# Side-chain substitutions in a minibinder against an integron-associated protein

The target is an integron-associated effector binding protein domain-containing protein from the Terrabacteria group.

Target sequence: MEKTLFTCELVTKEWKVVGMHITAPFPAGFPDAALQIHHEFWAKRNTIKHAVNRNVLLSPFICNEIVATYFACLEVDNLTSVPEGMMGFSIPATRYAQVSCTNKTIEKGYDVLLNWMHQNGYRQKVFKAFQVEVYDIQETAEEESVKLLIPILEGEG

Starting minibinder: MFKAKARKYNKEELIALYRRYSRMADAIEEMLKSEDEELREQAERYKEEYESTNMALDAEGMTPAEIRDELKLLLRILNSQLYAIKQMIERR

The predicted pose of the binder on its target:
Amino acid sequence: MEKTLFTCELVTKEWKVVGMHITAPFPAGFPDAALQIHHEFWAKRNTIKHAVNRNVLLSPFICNEIVATYFACLEVDNLTSVPEGMMGFSIPATRYAQVSCTNKTIEKGYDVLLNWMHQNGYRQKVFKAFQVEVYDIQETAEEESVKLLIPILEGEG
Amino acid sequence: MFKAKARKYNKEELIALYRRYSRMADAIEEMLKSEDEELREQAERYKEEYESTNMALDAEGMTPAEIRDELKLLLRILNSQLYAIKQMIERR
């Protein structure tokens, strides 16, 4: 394994994505809603033409205390071709607090990341900002490598 | 995200949220019907009205086409959330 689990860091990321979404009560409808949209999308991902890496699932999401809207996407190098039933959009360059974990340790990953943000004074950017989960899904790997990204307020790192 | 604890909302609170999100969706639909020349001013008014929400719009530095793309994304999310909130109201 090339990465150190539960290492937190600041990163800047920008993506163009094509994918599908689901909205469900939050937190009560999760993780079931996320698993549902991951499954449905993974079956359809080969219809996306300009994918950067078909083994990397990007899940941007936005929530409030009532519902969350959760996407399942691939990164694309352009938005000129979007399959029927899907949506293409850009996630602009954003500063994130990031932690590496696995698909089996996401809950612990968030605990570690949120505590690290608190200890370092990083505050989450809540308006006009996606949280992002990045799943590296390799057919030969027993577990999925996951990165959890929480956008932070500008000028805080 | 799965670490958040649910806050229980009564039916009245859900209806208030539904109405606010409906007004946001209506405002976005109106902006999408506008000509490019009016769009930045309308987007700025929307930003000032809704800047304290997670559905805020910041159009600074965007072309009219980019503003429209952002509005379409927001509207898609808002409509999806409105549907889910309405189902929650009906179950109460």

All structures and changes in binding described here are computed predictions, not measurements.

## Y9R and D58N

Binder loop residue Tyr9 hydrogen-bonds to target Glu65 and touches target Ile66, while binder Asp58 makes a backbone hydrogen bond to target Lys128. Versus the starting sequence, which is the initial working design, Y9R with D58N is predicted to bind about equally well and is not adopted. Arg9 forms a salt bridge with target Glu65, but Asn58 only grazes target Lys128, so gain and loss may cancel.

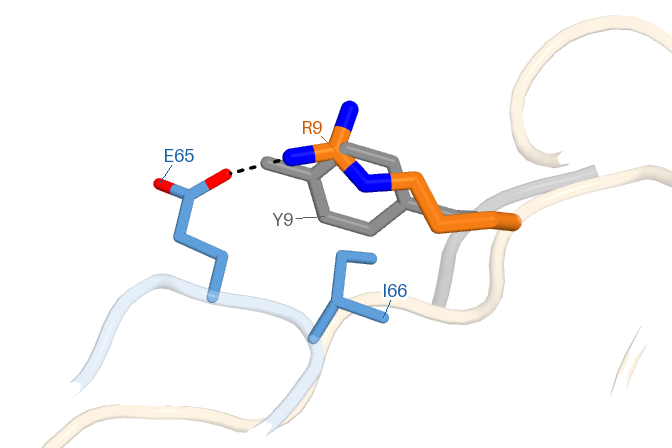
Y9R beside target Glu65 and Ile66, with the old side chain gray, the new one orange and target residues blue. Here and below, any dashes link polar atoms that lie close in one sampled model; a bond that most other predictions lack is treated as absent in the text.

## A56Y and L73M

These swaps replace binder Ala56, against target Phe127, and Leu73, which reaches from helix 3 to target Met87, Phe89 and Phe130. The predicted hold is looser. Tyr56 meets target Lys128 instead, and binder Met73 and Ile77 both lose target Phe130. Branched leucine may fit this hydrophobic patch better, although the binder loop's contacts also rearrange.

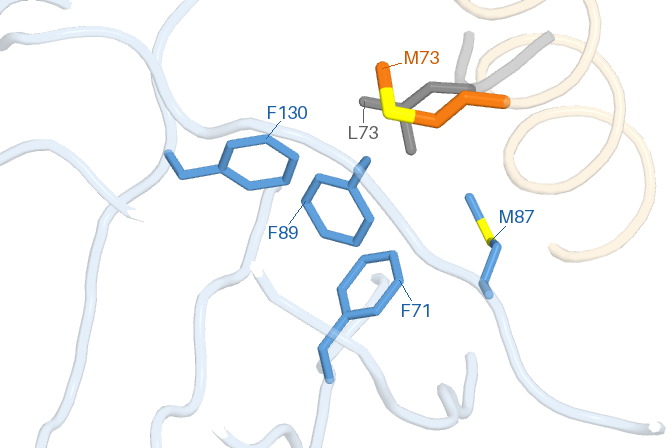
L73M beside target Phe71, Met87, Phe89 and Phe130.

## E51Y and T53L

Binder loop residues Glu51 and Thr53 only brush target Phe127. The variant brings no real predicted gain or loss and is set aside. Tyr51 lies against target Phe127 and Lys128, while Leu53 stays peripheral. Binder Lys3 loses its salt bridge to target Glu107, possibly offsetting the added packing.

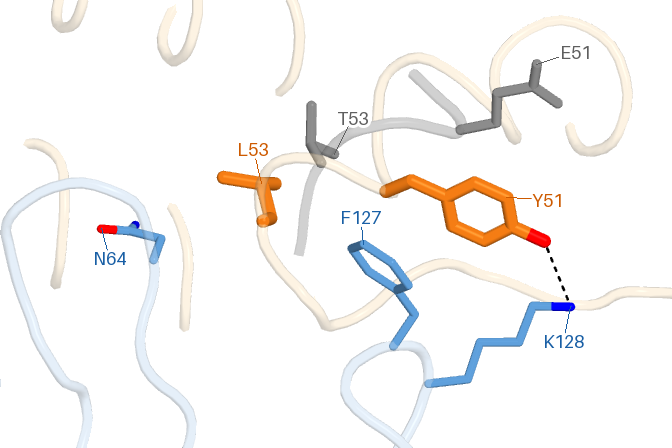
E51Y and T53L near target Asn64, Phe127 and Lys128, with the old binder overlaid on the new pose.

## L14F and I85L

Leu14, in binder helix 1, rests against target Ile66, and Ile85, in helix 3, skims target Ile66 and Val67. Versus the working design, this variant is predicted to bind far worse. Leu85 engages target Ile66, but Phe14 has no lasting contact and binder Tyr9 loses its hydrogen bond. The larger ring may fit poorly beside this target loop.

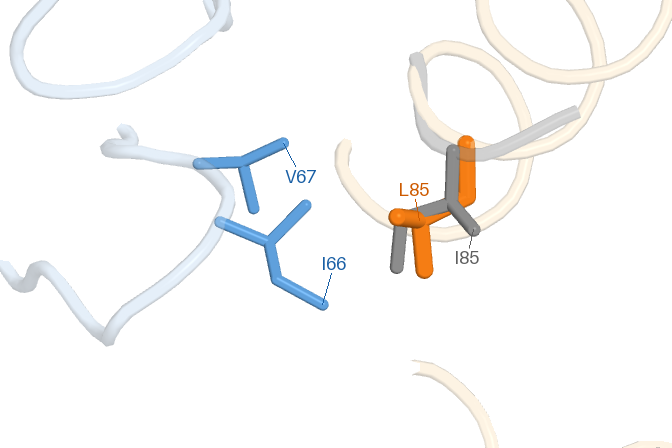
I85L beside target Ile66 and Val67.

## K3P and N54E

Binder Lys3 pairs with target Glu107, while binder loop residue Asn54 touches target Ile62 and hydrogen-bonds to the backbone of target Cys63. The modelled hold tightens, and both swaps enter the working design. Pro3 sits against target Tyr110, and Glu54 keeps the Ile62 contact while hydrogen-bonding to target Asn64. Proline may steady the N-terminus against an aromatic surface, but either swap could supply the gain.

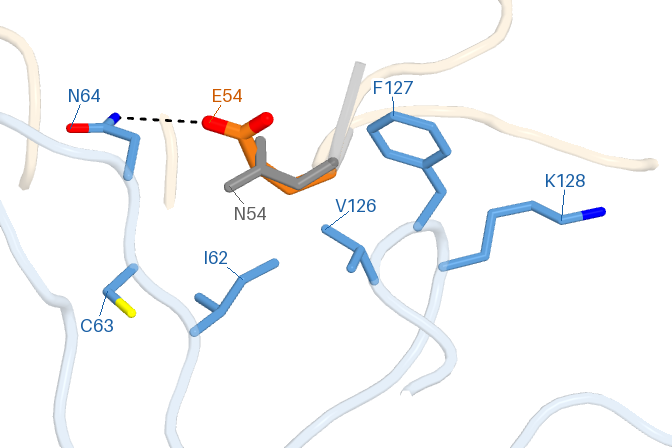
N54E among target Ile62, Cys63, Asn64, Val126, Phe127 and Lys128.

## P3F and M88K

Binder Pro3 touches target Tyr110, and Met88 in helix 3 spans target Pro25 and Ile66. The variant is dropped, with far worse predicted binding. Phe3 moves to target Leu114, Met117, Gln124 and Ile150 as binder Met1 and Ala4 lose aromatic partners, and Lys88 retains only target Ile66. The ring probably displaces the N-terminus, and lysine brings charge to a nonpolar site.

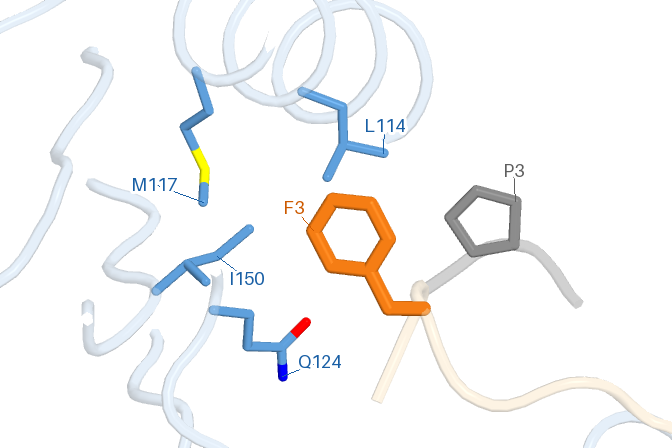
P3F near target Leu114, Met117, Gln124 and Ile150, with the old binder overlaid on the new pose.

## S52L and L73A

Binder loop residue Ser52 contacts target Phe127, and Leu73 covers the patch of target Met87, Phe89 and Phe130. Compared with the working design, the pair is expected to bind far worse. Both new side chains make only glancing contact, and binder Ile77 loses target Ile62 and Phe130. Alanine appears too short to cover the patch.

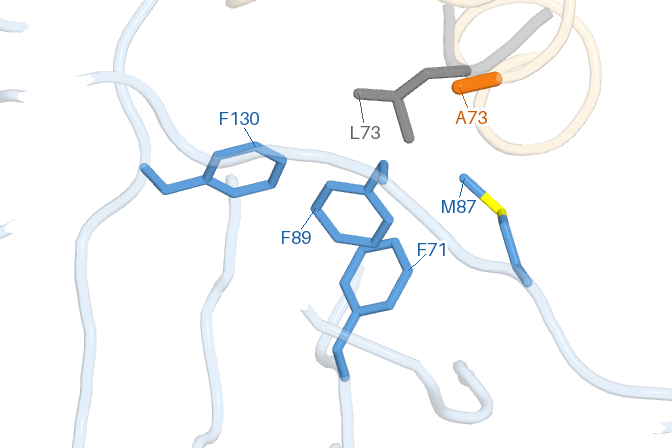
L73A beside target Phe71, Met87, Phe89 and Phe130.

## R7K and L73K

Lysine replaces both binder Arg7, salt-bridged to target Glu65, and Leu73 on the hydrophobic patch. The computed effect is a looser hold. Lys7 finds no stable partner despite keeping the charge, perhaps for lack of reach. Lys73 touches target Met87 and hydrogen-bonds to the backbone of target Gly88, seemingly a poor exchange for the aromatic contacts.

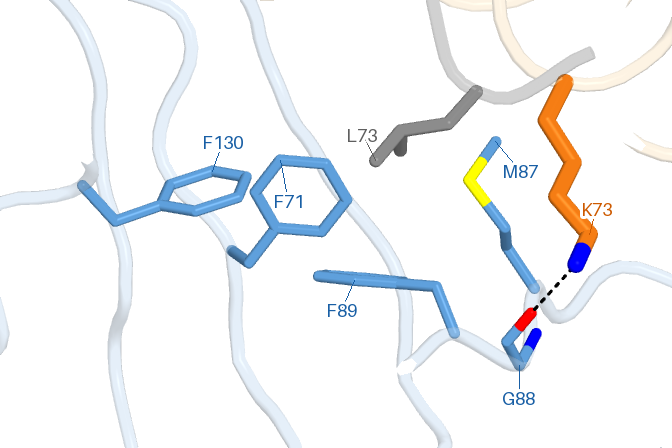
L73K beside target Phe71, Met87, Gly88, Phe89 and Phe130.

## A56R and M88V

Binder Ala56 now lies against target Lys128, and Met88 still bridges target Pro25 and Ile66. This variant is discarded, as it is predicted to bind worse. Arg56 hardly engages target Lys128, possibly through charge repulsion, and the shorter Val88 only just reaches target Pro25.

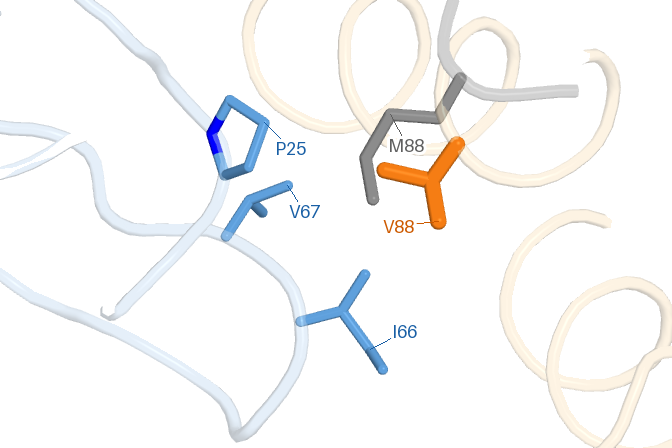
M88V beside target Pro25, Ile66 and Val67.

## F2P and A84V

Binder Phe2 contacts target Phe26, Phe61, Tyr110, Leu114 and Gln131, whereas Ala84 in helix 3 meets only target Thr23. Versus the working design, the variant is predicted to bind better, and both swaps are carried forward.

Pro2 keeps just target Phe61 and Tyr110, but binder Met1 gains a backbone hydrogen bond to target Glu133. Val84 reaches target Thr23, Ala24, Pro25 and Val67. Valine plausibly fills spare room while proline stiffens the terminus, though their contributions cannot be separated.

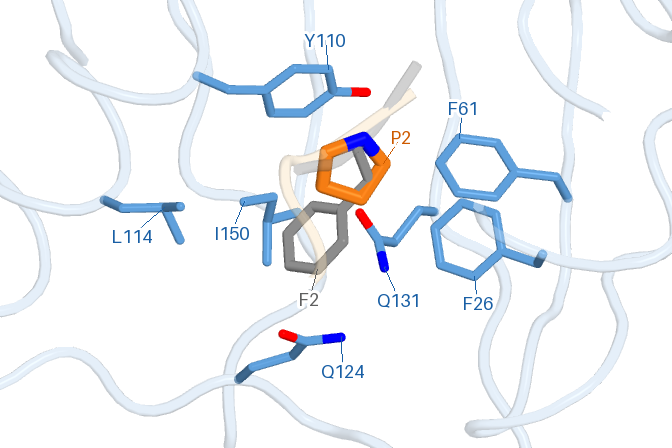
F2P among target Phe26, Phe61, Tyr110, Leu114, Gln124, Gln131 and Ile150.

## A6M and A56V

In the binder's loops, Ala6 grazes target Pro27 and Ala56 contacts target Lys128. The predicted hold is neither appreciably tighter nor looser, so the working design stands. Met6 lies across target Pro27 and Ala28, but Val56 largely withdraws from target Lys128, perhaps balancing that gain.

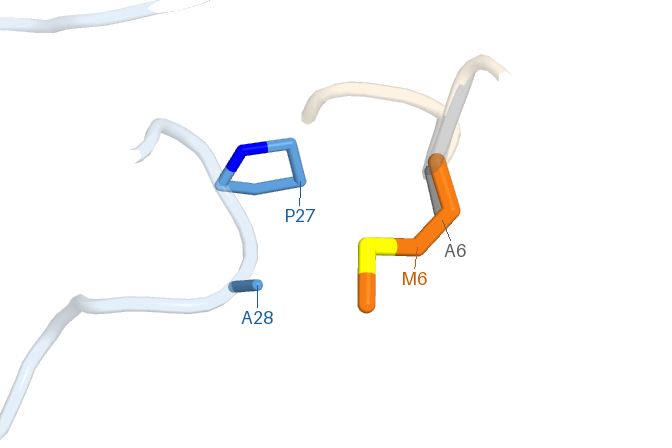
A6M beside target Pro27 and Ala28.

## E54F and V84Y

Binder Glu54 now contacts only target Ile62, and Val84 nestles among target Thr23, Ala24, Pro25 and Val67. The variant is rejected, with far weaker modelled binding. Phe54 keeps target Ile62, but Tyr84 loses target Thr23 and Ala24, and binder Gln81 also leaves target Thr23. The space that accepts valine seems too small for tyrosine.

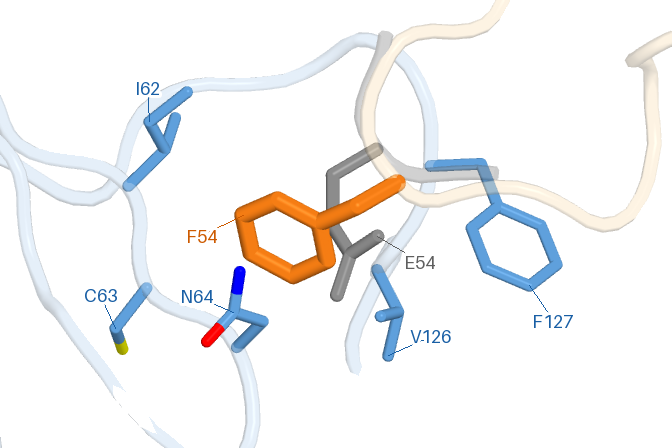
E54F among target Ile62, Cys63, Asn64, Val126 and Phe127.

## P2D and L73Y

Binder Pro2 rests on target Phe61 and Tyr110, and Leu73 on target Met87, Phe89 and Phe130. Against the working design, these swaps are predicted to bind far worse. Tyr73 keeps leucine's partners, whereas Asp2 disengages and binder Pro3 and Ala4 lose contacts. A carboxylate on an aromatic surface is the likelier cause, though tyrosine's bulk may contribute.

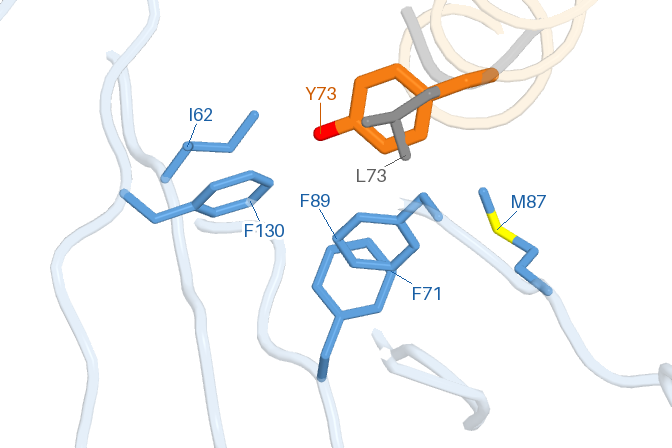
L73Y beside target Ile62, Phe71, Met87, Phe89 and Phe130.

## M1P and R76V

Binder Met1 sits among target Phe26, Phe30, Phe61 and Tyr70, and Arg76 in helix 3 touches target His21 and Met87. The computed hold is about the same, and neither swap is retained. Pro1 keeps the aromatic contacts without the hydrogen bond to target Glu133, and Val76 keeps target Met87. The preserved nonpolar packing may suffice.

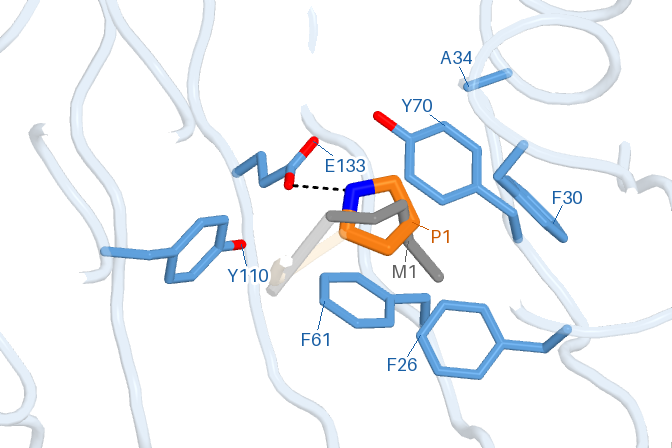
M1P among target Phe26, Phe30, Ala34, Phe61, Tyr70, Tyr110 and Glu133.

## K5Y and Q81M

Binder Lys5 skims target Pro27, while Gln81 in helix 3 touches target Thr23 and Val67 and hydrogen-bonds to target Thr69. The variant offers no clear predicted gain or loss and is not kept. Tyr5 stays marginal. Met81 contacts target Thr23, Ile62, Val67, Ala68 and Thr69, so broader packing may compensate for the missing hydrogen bond.

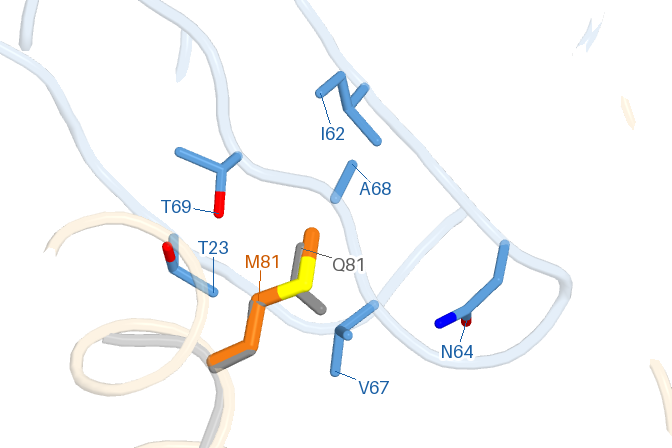
Q81M among target Thr23, Ile62, Asn64, Val67, Ala68 and Thr69.

## Q81A and V84F

Binder Gln81 and Val84, a helical turn apart, both contact target Thr23 and Val67. Versus the working design, the variant is expected to bind far worse. The binder shifts position, leaving Ala81 in faint contact and Phe84 without a stable partner. As with tyrosine, the ring at 84 probably does not fit, while alanine removes the hydrogen bond to target Thr69.

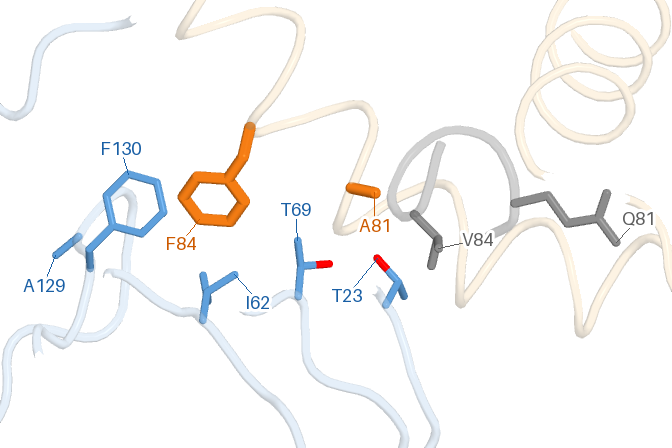
V84F and Q81A near target Thr23, Ile62, Thr69, Ala129 and Phe130, with the old binder overlaid on the new pose.

## M1P and R92A

Binder Met1 occupies the target's aromatic cluster, while the C-terminal Arg92 has no persistent contact. The predicted hold is essentially unchanged, and the working design stays. Pro1 again meets target Phe26, Phe30, Phe61 and Tyr70, and Ala92 remains unengaged, suggesting that the lost bond to target Glu133 is dispensable with proline here.

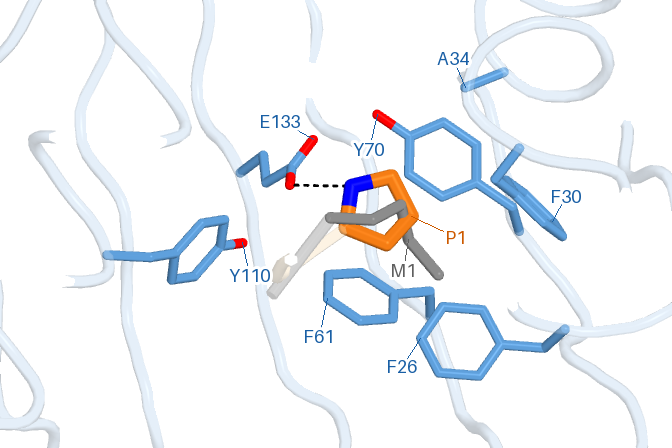
M1P beside target Phe26, Phe30, Ala34, Phe61, Tyr70, Tyr110 and Glu133.

## The design carrying F2P, K3P, N54E and A84V

The best design overall carries these four swaps and is predicted to bind better than the start, with a confidently modelled interface.

Final sequence: MPPAKARKYNKEELIALYRRYSRMADAIEEMLKSEDEELREQAERYKEEYESTEMALDAEGMTPAEIRDELKLLLRILNSQLYVIKQMIERR

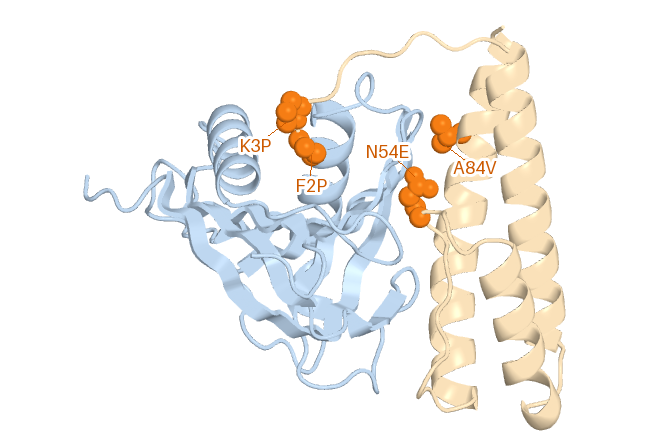
The final complex, with the target pale blue, the binder pale orange and side chains that differ from the start as orange spheres.

Because swaps come in pairs, preferences at single positions are inferences. The predictions favor a nonpolar binder N-terminus against target Phe26, Phe30, Phe61, Tyr70 and Tyr110, with methionine or proline at position 1 and prolines at 2 and 3.

Along binder helix 3, they favor Leu73 and Ile77 on the hydrophobic patch around target Phe130, glutamine or methionine at 81, a compact valine at 84, and a long nonpolar Met88 spanning target Pro25 and Ile66. They also favor keeping binder Arg7 paired with target Glu65 and binder Leu14 against target Ile66.

Weaker predicted binding accompanies charge at binder positions 2, 73 or 88, aromatic rings at 3, 14 or 84, shortened side chains at 81 or 88, and every tested replacement of Leu73. Extra peripheral packing from positions 6 or 51 brings no net predicted benefit in the pairs tested.